The target was stage 0 sporulation protein F, a two-component response regulator from Bacillaceae.

Target sequence: MIVDDQPGIRLLLEEILKTEGYEIKTAENGKEALDKIVNQPPDLLMVDYKLPIMDASALLHRLEESGVVVPAILMSGLAEELEGKKDQFPMVEEIFAKPFNIEDARERVNRILAKKTNN

Starting nanobody, numbered sequentially along its chain: QVQLQESGGGLVQAGGSLRLSCATSTHTSSILFMAWFRQAPGKEREFVAVLNRSGRSADYANSVKNRFTISRDNAKNTVYLQMNSLKPEDTAVYYCAALLEVADGRREEYYKNWGQGTQVTVSS

Co-folded model of the target and the binder:
């Protein structure tokens, strides 16, 4: 699932990851994401750190309270904002500092999802 | 390594229209966002419009919503800004920019590839 309030980024990431064969769901804010995730948990969450309505920290906290465990990638324009968030949120496996390279992002997503198939 | 060339600026009466063009020197597949920014005299450069790679997602500054339209012609490697219902406040140098990485395409600090600018003057 991709959670970002910027349609240009959501559509771009959706296009790229669909070419890898993944099923993509999207949300524009943390509340929409929470509702979708609780009803049908995805294999991977890509979430922008700053979201309207419900931010990424509130979303991750609510997922933990609900017993939902999903590997997550946090995206941010300021890497310092993400400092310590891996320690704070066990679901966070990686951090993507914007600007980031699209090919590198594709490879890292593939690596995370390949690990899930070995369990 | 992207070269951008703006054209189509000029003098126009308030309420009039202009179309700006931005020709690119490279294949558009490596460009993730194309944007227009503008700078009025004595002001900081501000965001006007952005279009993603597919051309399916456009976003606009509130001051230009419903008056300006960003579009592209893939066959010509050209991005356009159609400016309608022009106001004196739209007077500025307009810049085309390209972003090759995933970032907020509305933020000028992420753009490393810029055109030289074209002057638009709207008379009252």
């Amino acid at each position: 699932m991709i959670v970002d309030d910027q349609p240009g980024i959501r559509l771009l990431l959706e296009e790229i990851l669909k070419t890898e064969g993944y099923e993509i769901k999207t949300a524009e804010n943390g509340k929409e994401a929470l509702d979708k995730i609780v009803n049908q948990p995805p294999d991977l969450l890509m979430v922008d750190y700053k979201l309207p309505i419900m931010d990424a920290s509130a979303l991750l906290h609510r997922l933990e309270e609900s017993g939902v465990v999903v590997p997550a990638i946090l995206m941010s324009g300021l890497a310092e904002e993400l400092e310590g968030k891996k320690d704070q949120f066990p679901m966070v496996e990686e951090i993507f500092a914007k600007p980031f390279n699209i090919e590198d992002a594709r490879e890292r997503v593939n690596r995370i999802l390949a690990k899930k198939t070995n369990n | 390594q992207v070269q951008l060339q703006e054209s189509g600026g000029g003098l126009v009466q308030a309420g009039g229209s202009l179309r700006l063009s931005c020709a690119t020197s490279t294949h558009t597949s490596s460009i993730l966002f194309m944007a227009w920014f503008r700078q009025a005299p004595g002001k900081e450069r501000e965001f006007v419009a952005v279009l993603n790679r597919s051309g399916r997602s456009a976003d606009y500054a509130n001051s230009v919503k419903n008056r300006f339209t960003i579009s592209r012609d893939n066959a010509k490697n050209t991005v356009y800004l159609q400016m309608n219902s022009l106001k004196p406040e739209d007077t500025a140098v307009y810049y085309c920019a390209a972003l090759l990485e995933v970032a907020d395409g509305r933020r000028e600090e992420y753009y490393k590839n810029w055109g030289q600018g074209t002057q638009v003057t709207v008379s009252s």

All structures, and every verdict on whether binding rose, fell or held, were computed rather than measured.

The binder with F33V/V102W/Y110L was a weaker predicted hit than the running best, the starting nanobody. Originally, binder Phe33 in CDR1 lay against target Gly8, Ile9 and Leu12. In CDR3, binder Val102 touched target Phe100 and Ile102 and shared a backbone hydrogen bond with Phe100, while binder Tyr110 rested on target Pro99. The variant could not be placed reliably. Tryptophan may have crowded the valine's site, but losing either aromatic ring could also have mattered.

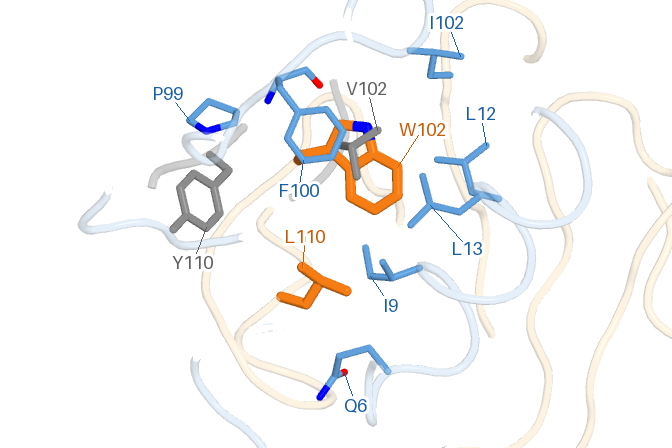
V102W and Y110L near target Ile9, Pro99, Phe100 and Ile102, with old side chains gray, new ones orange and target residues blue. These views use one predicted model apiece and draw its polar contacts as dashes; the text goes by what most predictions agree on, which may be fewer bonds.

Variant V102P/D104P/Y110L was predicted to be affinity-lowering and gave no dependable complex. Proline lacks a backbone NH and restricts loop shape, so it may have disrupted the pairing of binder residue 102 with target Phe100. The design also replaced binder Asp104 and Tyr110, which had touched target Gln6 and Pro99, respectively.

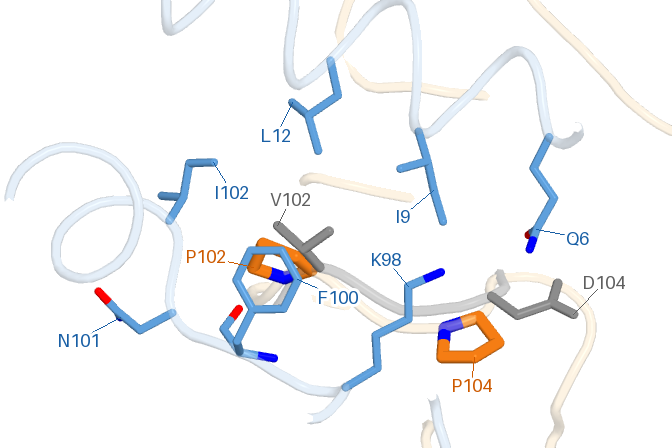
V102P and D104P, overlaid on the earlier design's pose, near target Gln6, Ile9 and Phe100.

For this binder, S54G/V102H hindered predicted binding. Glycine removed the hydroxyl through which binder Ser54 in CDR2 had hydrogen-bonded to target Glu15, and histidine brought a polar ring to the valine's hydrophobic site. Either could have been costly, though no trustworthy pose emerged to show how.

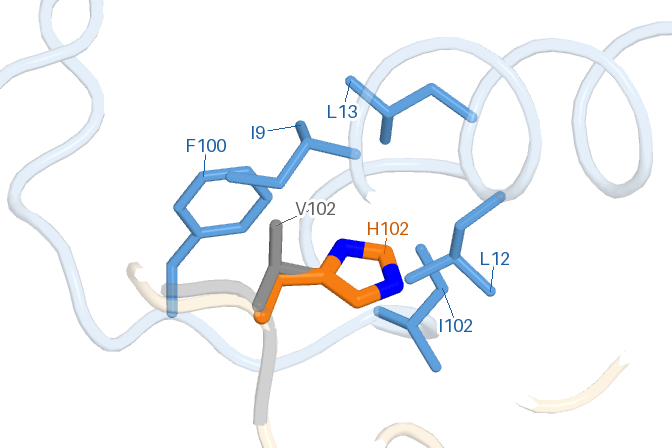
V102H, overlaid on the earlier design's pose, near target Leu12, Phe100 and Ile102.

With S54Y/V102I, predicted binding persisted about unchanged, and the starting nanobody remained the running best. Binder Tyr54 traded the hydrogen bond for packing against target Leu12 and Glu15, and binder Asn52 gained a hydrogen bond to the target's Gly8 backbone. The new isoleucine kept the valine's contacts and also reached target Leu13. Its beta-branched shape, shared with valine, plausibly suited the backbone pairing.

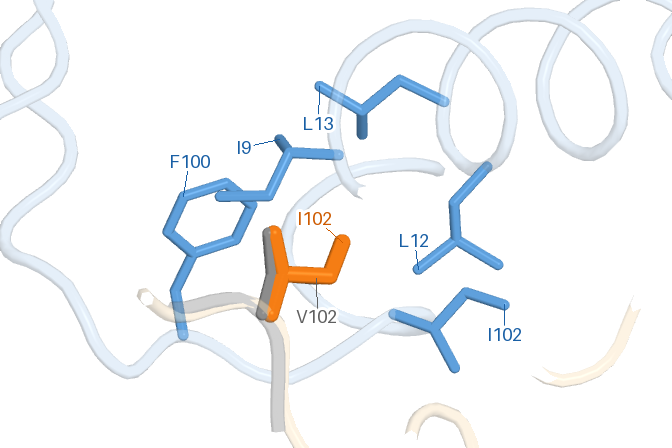
V102I among target Leu13, Phe100 and Ile102.

The binder with S57N/E101D was a weaker predicted hit than the running best, with no reliable placement. Binder Ser57 had touched target Pro7 and hydrogen-bonded to the Gly8 backbone, while binder Glu101 lay along target Pro99 and Phe100. Asparagine may have spoiled that bond's geometry, or the shorter aspartate may have offered too little packing surface.

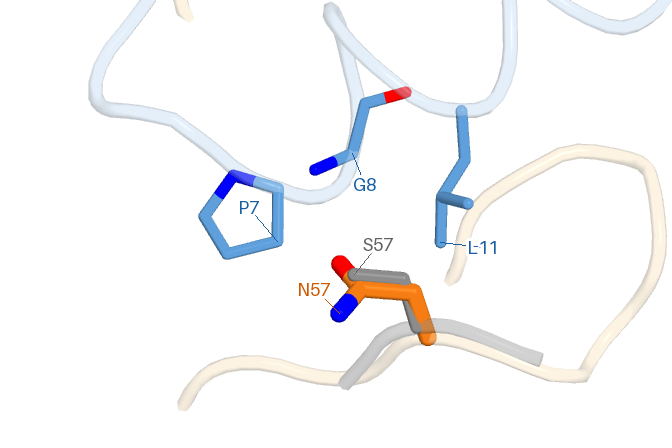
S57N beside target Pro7, Gly8 and Leu11.

Variant R53I/V102L was computed to be affinity-lowering, and its pose was uncertain. Binder Arg53 had only grazed target Leu12, Glu15 and Ile16. Leucine branches farther from the backbone than valine or isoleucine, so shape may have mattered at binder position 102 as well as hydrophobicity, although the lost arginine could also have been responsible.

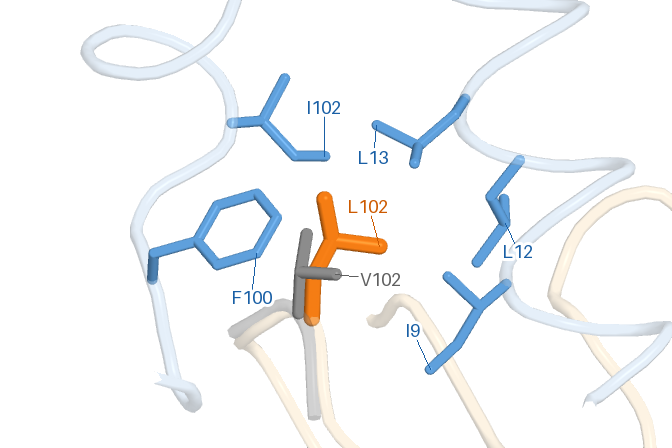
V102L among target Ile9, Leu13, Phe100 and Ile102.

For this binder, L32S/V102Y hindered modelled binding and left no convincing complex. Serine removed the hydrophobic side chain that binder Leu32 had set against target Leu12. Tyrosine, like the other rings tried at binder position 102, may have been too bulky.

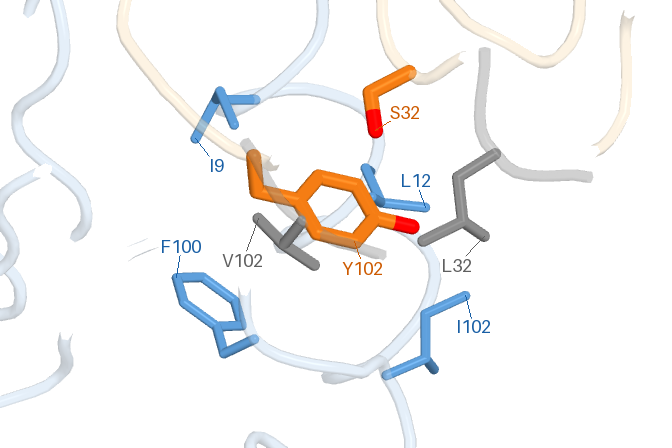
V102Y and L32S near target Leu12, Phe100 and Ile102.

With N52S/R107K, predicted binding stayed level with the running best, and neither mutation was kept. Binder Asn52 had only brushed target Gly8 and Leu11, and serine made no lasting contact. Neither arginine nor lysine at binder position 107 engaged the target steadily, consistent with a neutral swap.

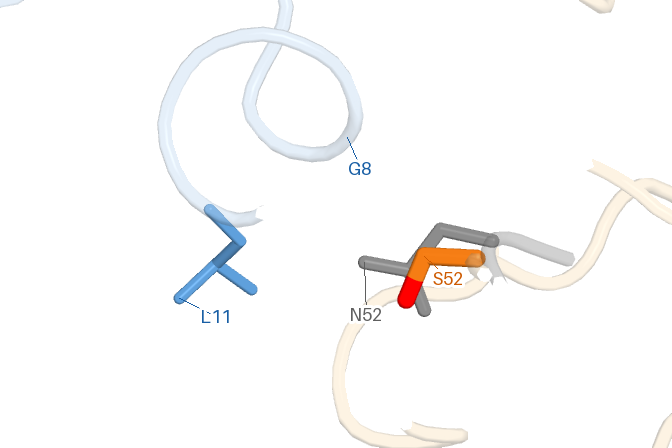
N52S near target Gly8 and Leu11.

The binder with R56S/S57F was a stronger predicted hit and became the running best. Binder Arg56 had scarcely reached target Leu11, whereas serine hydrogen-bonded to target Glu15. Binder Phe57 gave up its predecessor's hydrogen bond but covered target Pro7, Gly8 and Leu11. Glycine leaves a helix surface open, which probably suited a flat ring, though the two mutations were not separated. Elsewhere, binder Leu32 gained contact with target Ile102, and binder Phe33 lost target Ile9.

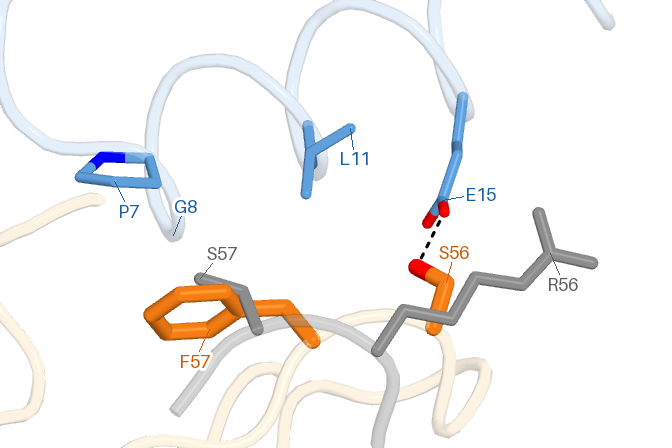
S57F and R56S beside target Pro7, Gly8, Leu11 and Glu15.

Variant E101Q/G105Y was predicted to be affinity-enhancing and was carried forward. Binder Gln101 kept the packing on target Pro99 and Phe100 without the charge. Binder Gly105 had made no stable contact, but tyrosine lay against target Gln6, Gly8 and Ile9 and hydrogen-bonded to the Gly8 backbone. Binder Asp104 gained a hydrogen bond to target Gln6, and binder Phe33 recovered target Ile9. Together, these changes apparently outweighed losses in CDR2, where Ser54 and Ser56 no longer bonded to target Glu15 and binder Phe57 left target Leu11.

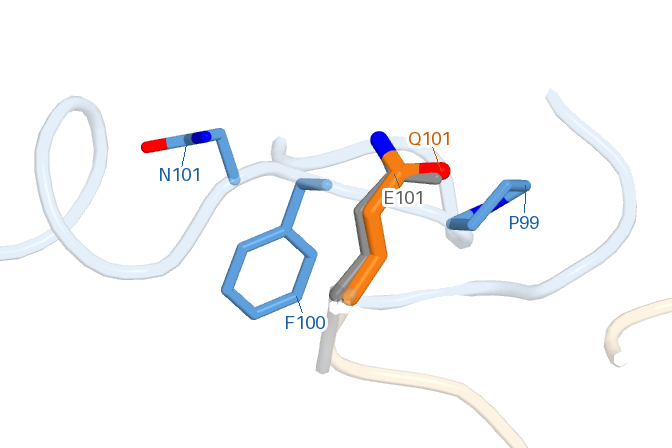
E101Q beside target Pro99, Phe100 and Asn101.

For this binder, A103G/Y105L/R106Y helped predicted binding, giving a new running best. Binder Ala103 had rested on target Pro99, while glycine only skimmed target Gln6, Ile9 and Lys98. Binder Leu105 still covered target Gly8 and Ile9, and its backbone hydrogen-bonded to target Gln6, replacing the tyrosine's bond to Gly8. Binder Tyr106 packed against that glutamine, which arginine had hardly reached. Binder Tyr110 added target Lys98, while binder Phe33 and Asp104 lost packing on target Ile9 and Gln6, respectively. Glycine's flexibility may have let CDR3 settle around the glutamine.

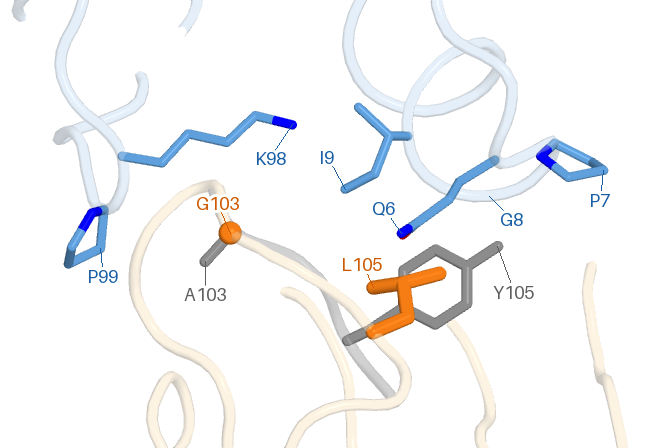
Y105L and A103G near target Gln6, Gly8, Ile9, Lys98 and Pro99.

With S29E/Y110I, predicted binding deteriorated sharply relative to the running best. Binder Ile110 retained target Pro99 but lost Lys98, although binder Phe33 regained target Ile9. Binder position 29 made no steady contact before or after. The missing tyrosine ring, broad enough to span lysine and proline, seemed the likelier cause, but an effect of the added charge was not excluded.

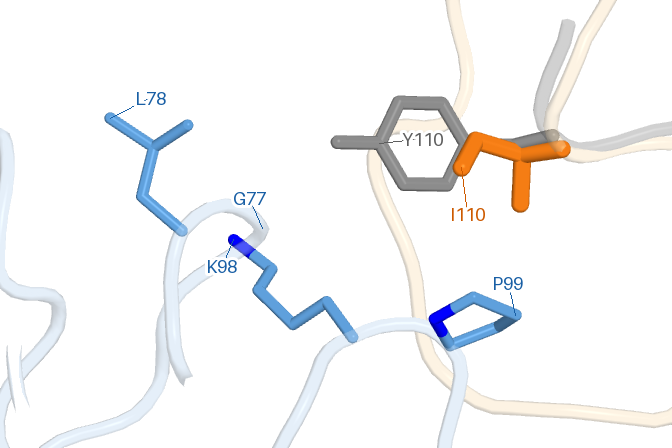
Y110I near target Gly77, Lys98 and Pro99.

The binder with Q101K/Y110R was a far weaker predicted hit than the running best and could not be positioned with confidence. Binder Gln101 and Tyr110 had together covered the target loop from Lys98 to Phe100. New positive charges near target Lys98 may have been repelled, compounding the loss of aromatic packing.

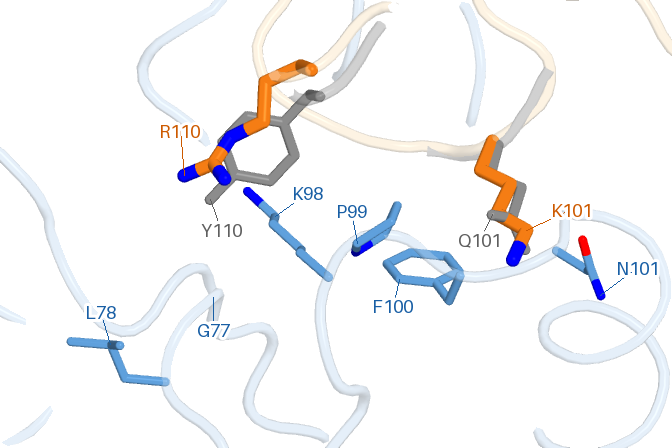
Q101K and Y110R near target Lys98, Pro99 and Phe100.

Variant F33L/Y106N was computed to be strongly affinity-lowering. Binder Phe33 had lain on target Gly8 and Leu12, and binder Tyr106 on target Gln6. Smaller side chains probably covered these surfaces less well, but no credible pose was obtained, and neither mutation was tried alone.

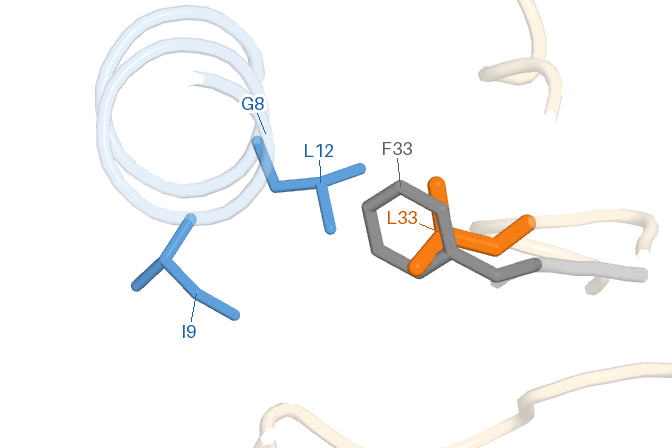
F33L beside target Gly8, Ile9 and Leu12.

For this binder, S56V/L105F greatly hindered predicted binding. Binder Val56 lost the serine's faint contact with target Leu11 and Glu15. Binder Phe105 still lay on target Gly8 and Ile9 but lacked the backbone hydrogen bond to target Gln6. Because tyrosine had been accommodated here earlier, a ring was not inherently unsuitable. It may have fitted poorly in the remodelled loop, though the contacts did not fully explain so large a drop.

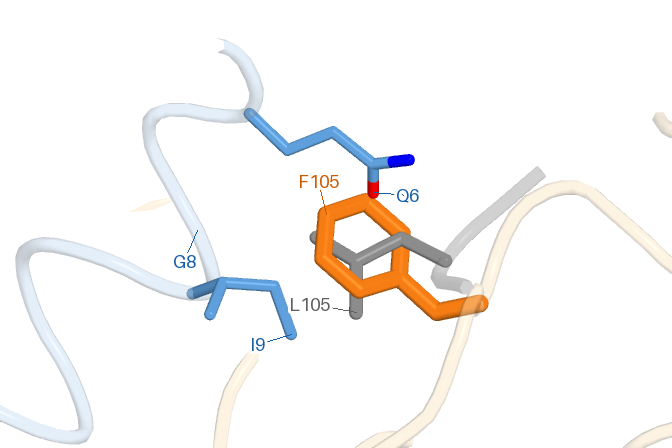
L105F beside target Gln6, Gly8 and Ile9.

The best design overall carried R56S/S57F/E101Q/A103G/G105L/R106Y. It was predicted to bind far better than the starting nanobody, with moderate confidence in its modelled interface.

Final sequence: QVQLQESGGGLVQAGGSLRLSCATSTHTSSILFMAWFRQAPGKEREFVAVLNRSGSFADYANSVKNRFTISRDNAKNTVYLQMNSLKPEDTAVYYCAALLQVGDLYREEYYKNWGQGTQVTVSS

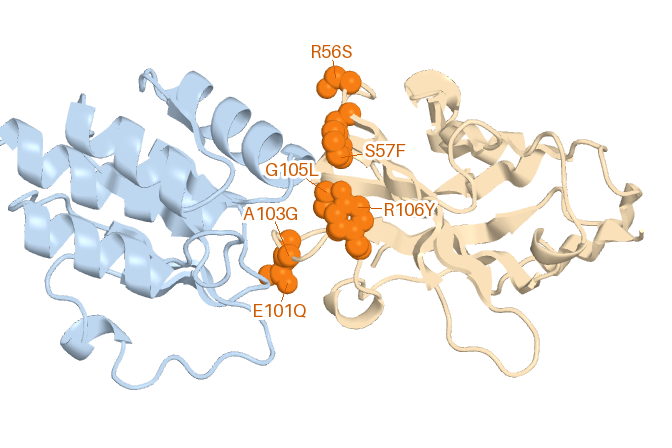
The whole final complex, with the target pale blue, the binder pale orange and side chains that differ from the start as orange spheres.

The predictions favored a binder that covered both the target's Gln6 to Leu12 stretch and its Lys98 to Phe100 loop. On the first, they favored hydrophobic packing from binder Leu32, Phe33, Phe57 and Leu105. Target Gln6 was held by the binder's Tyr106 ring and by hydrogen bonds from Asp104 and the Leu105 backbone, next to a flexible Gly103. On the target loop, they favored an uncharged binder Gln101, an aromatic Tyr110, and a beta-branched valine or isoleucine at 102 pairing its backbone with target Phe100. Hydrogen bonds to target Glu15 appeared dispensable.

Since mutations always came in groups, the warnings for the binder remained inferences: avoid rings or leucine at 102, smaller side chains at 33 and 106, replacement of Tyr110, positive charge near target Lys98, and changes that cost residue 105 its backbone hydrogen bond.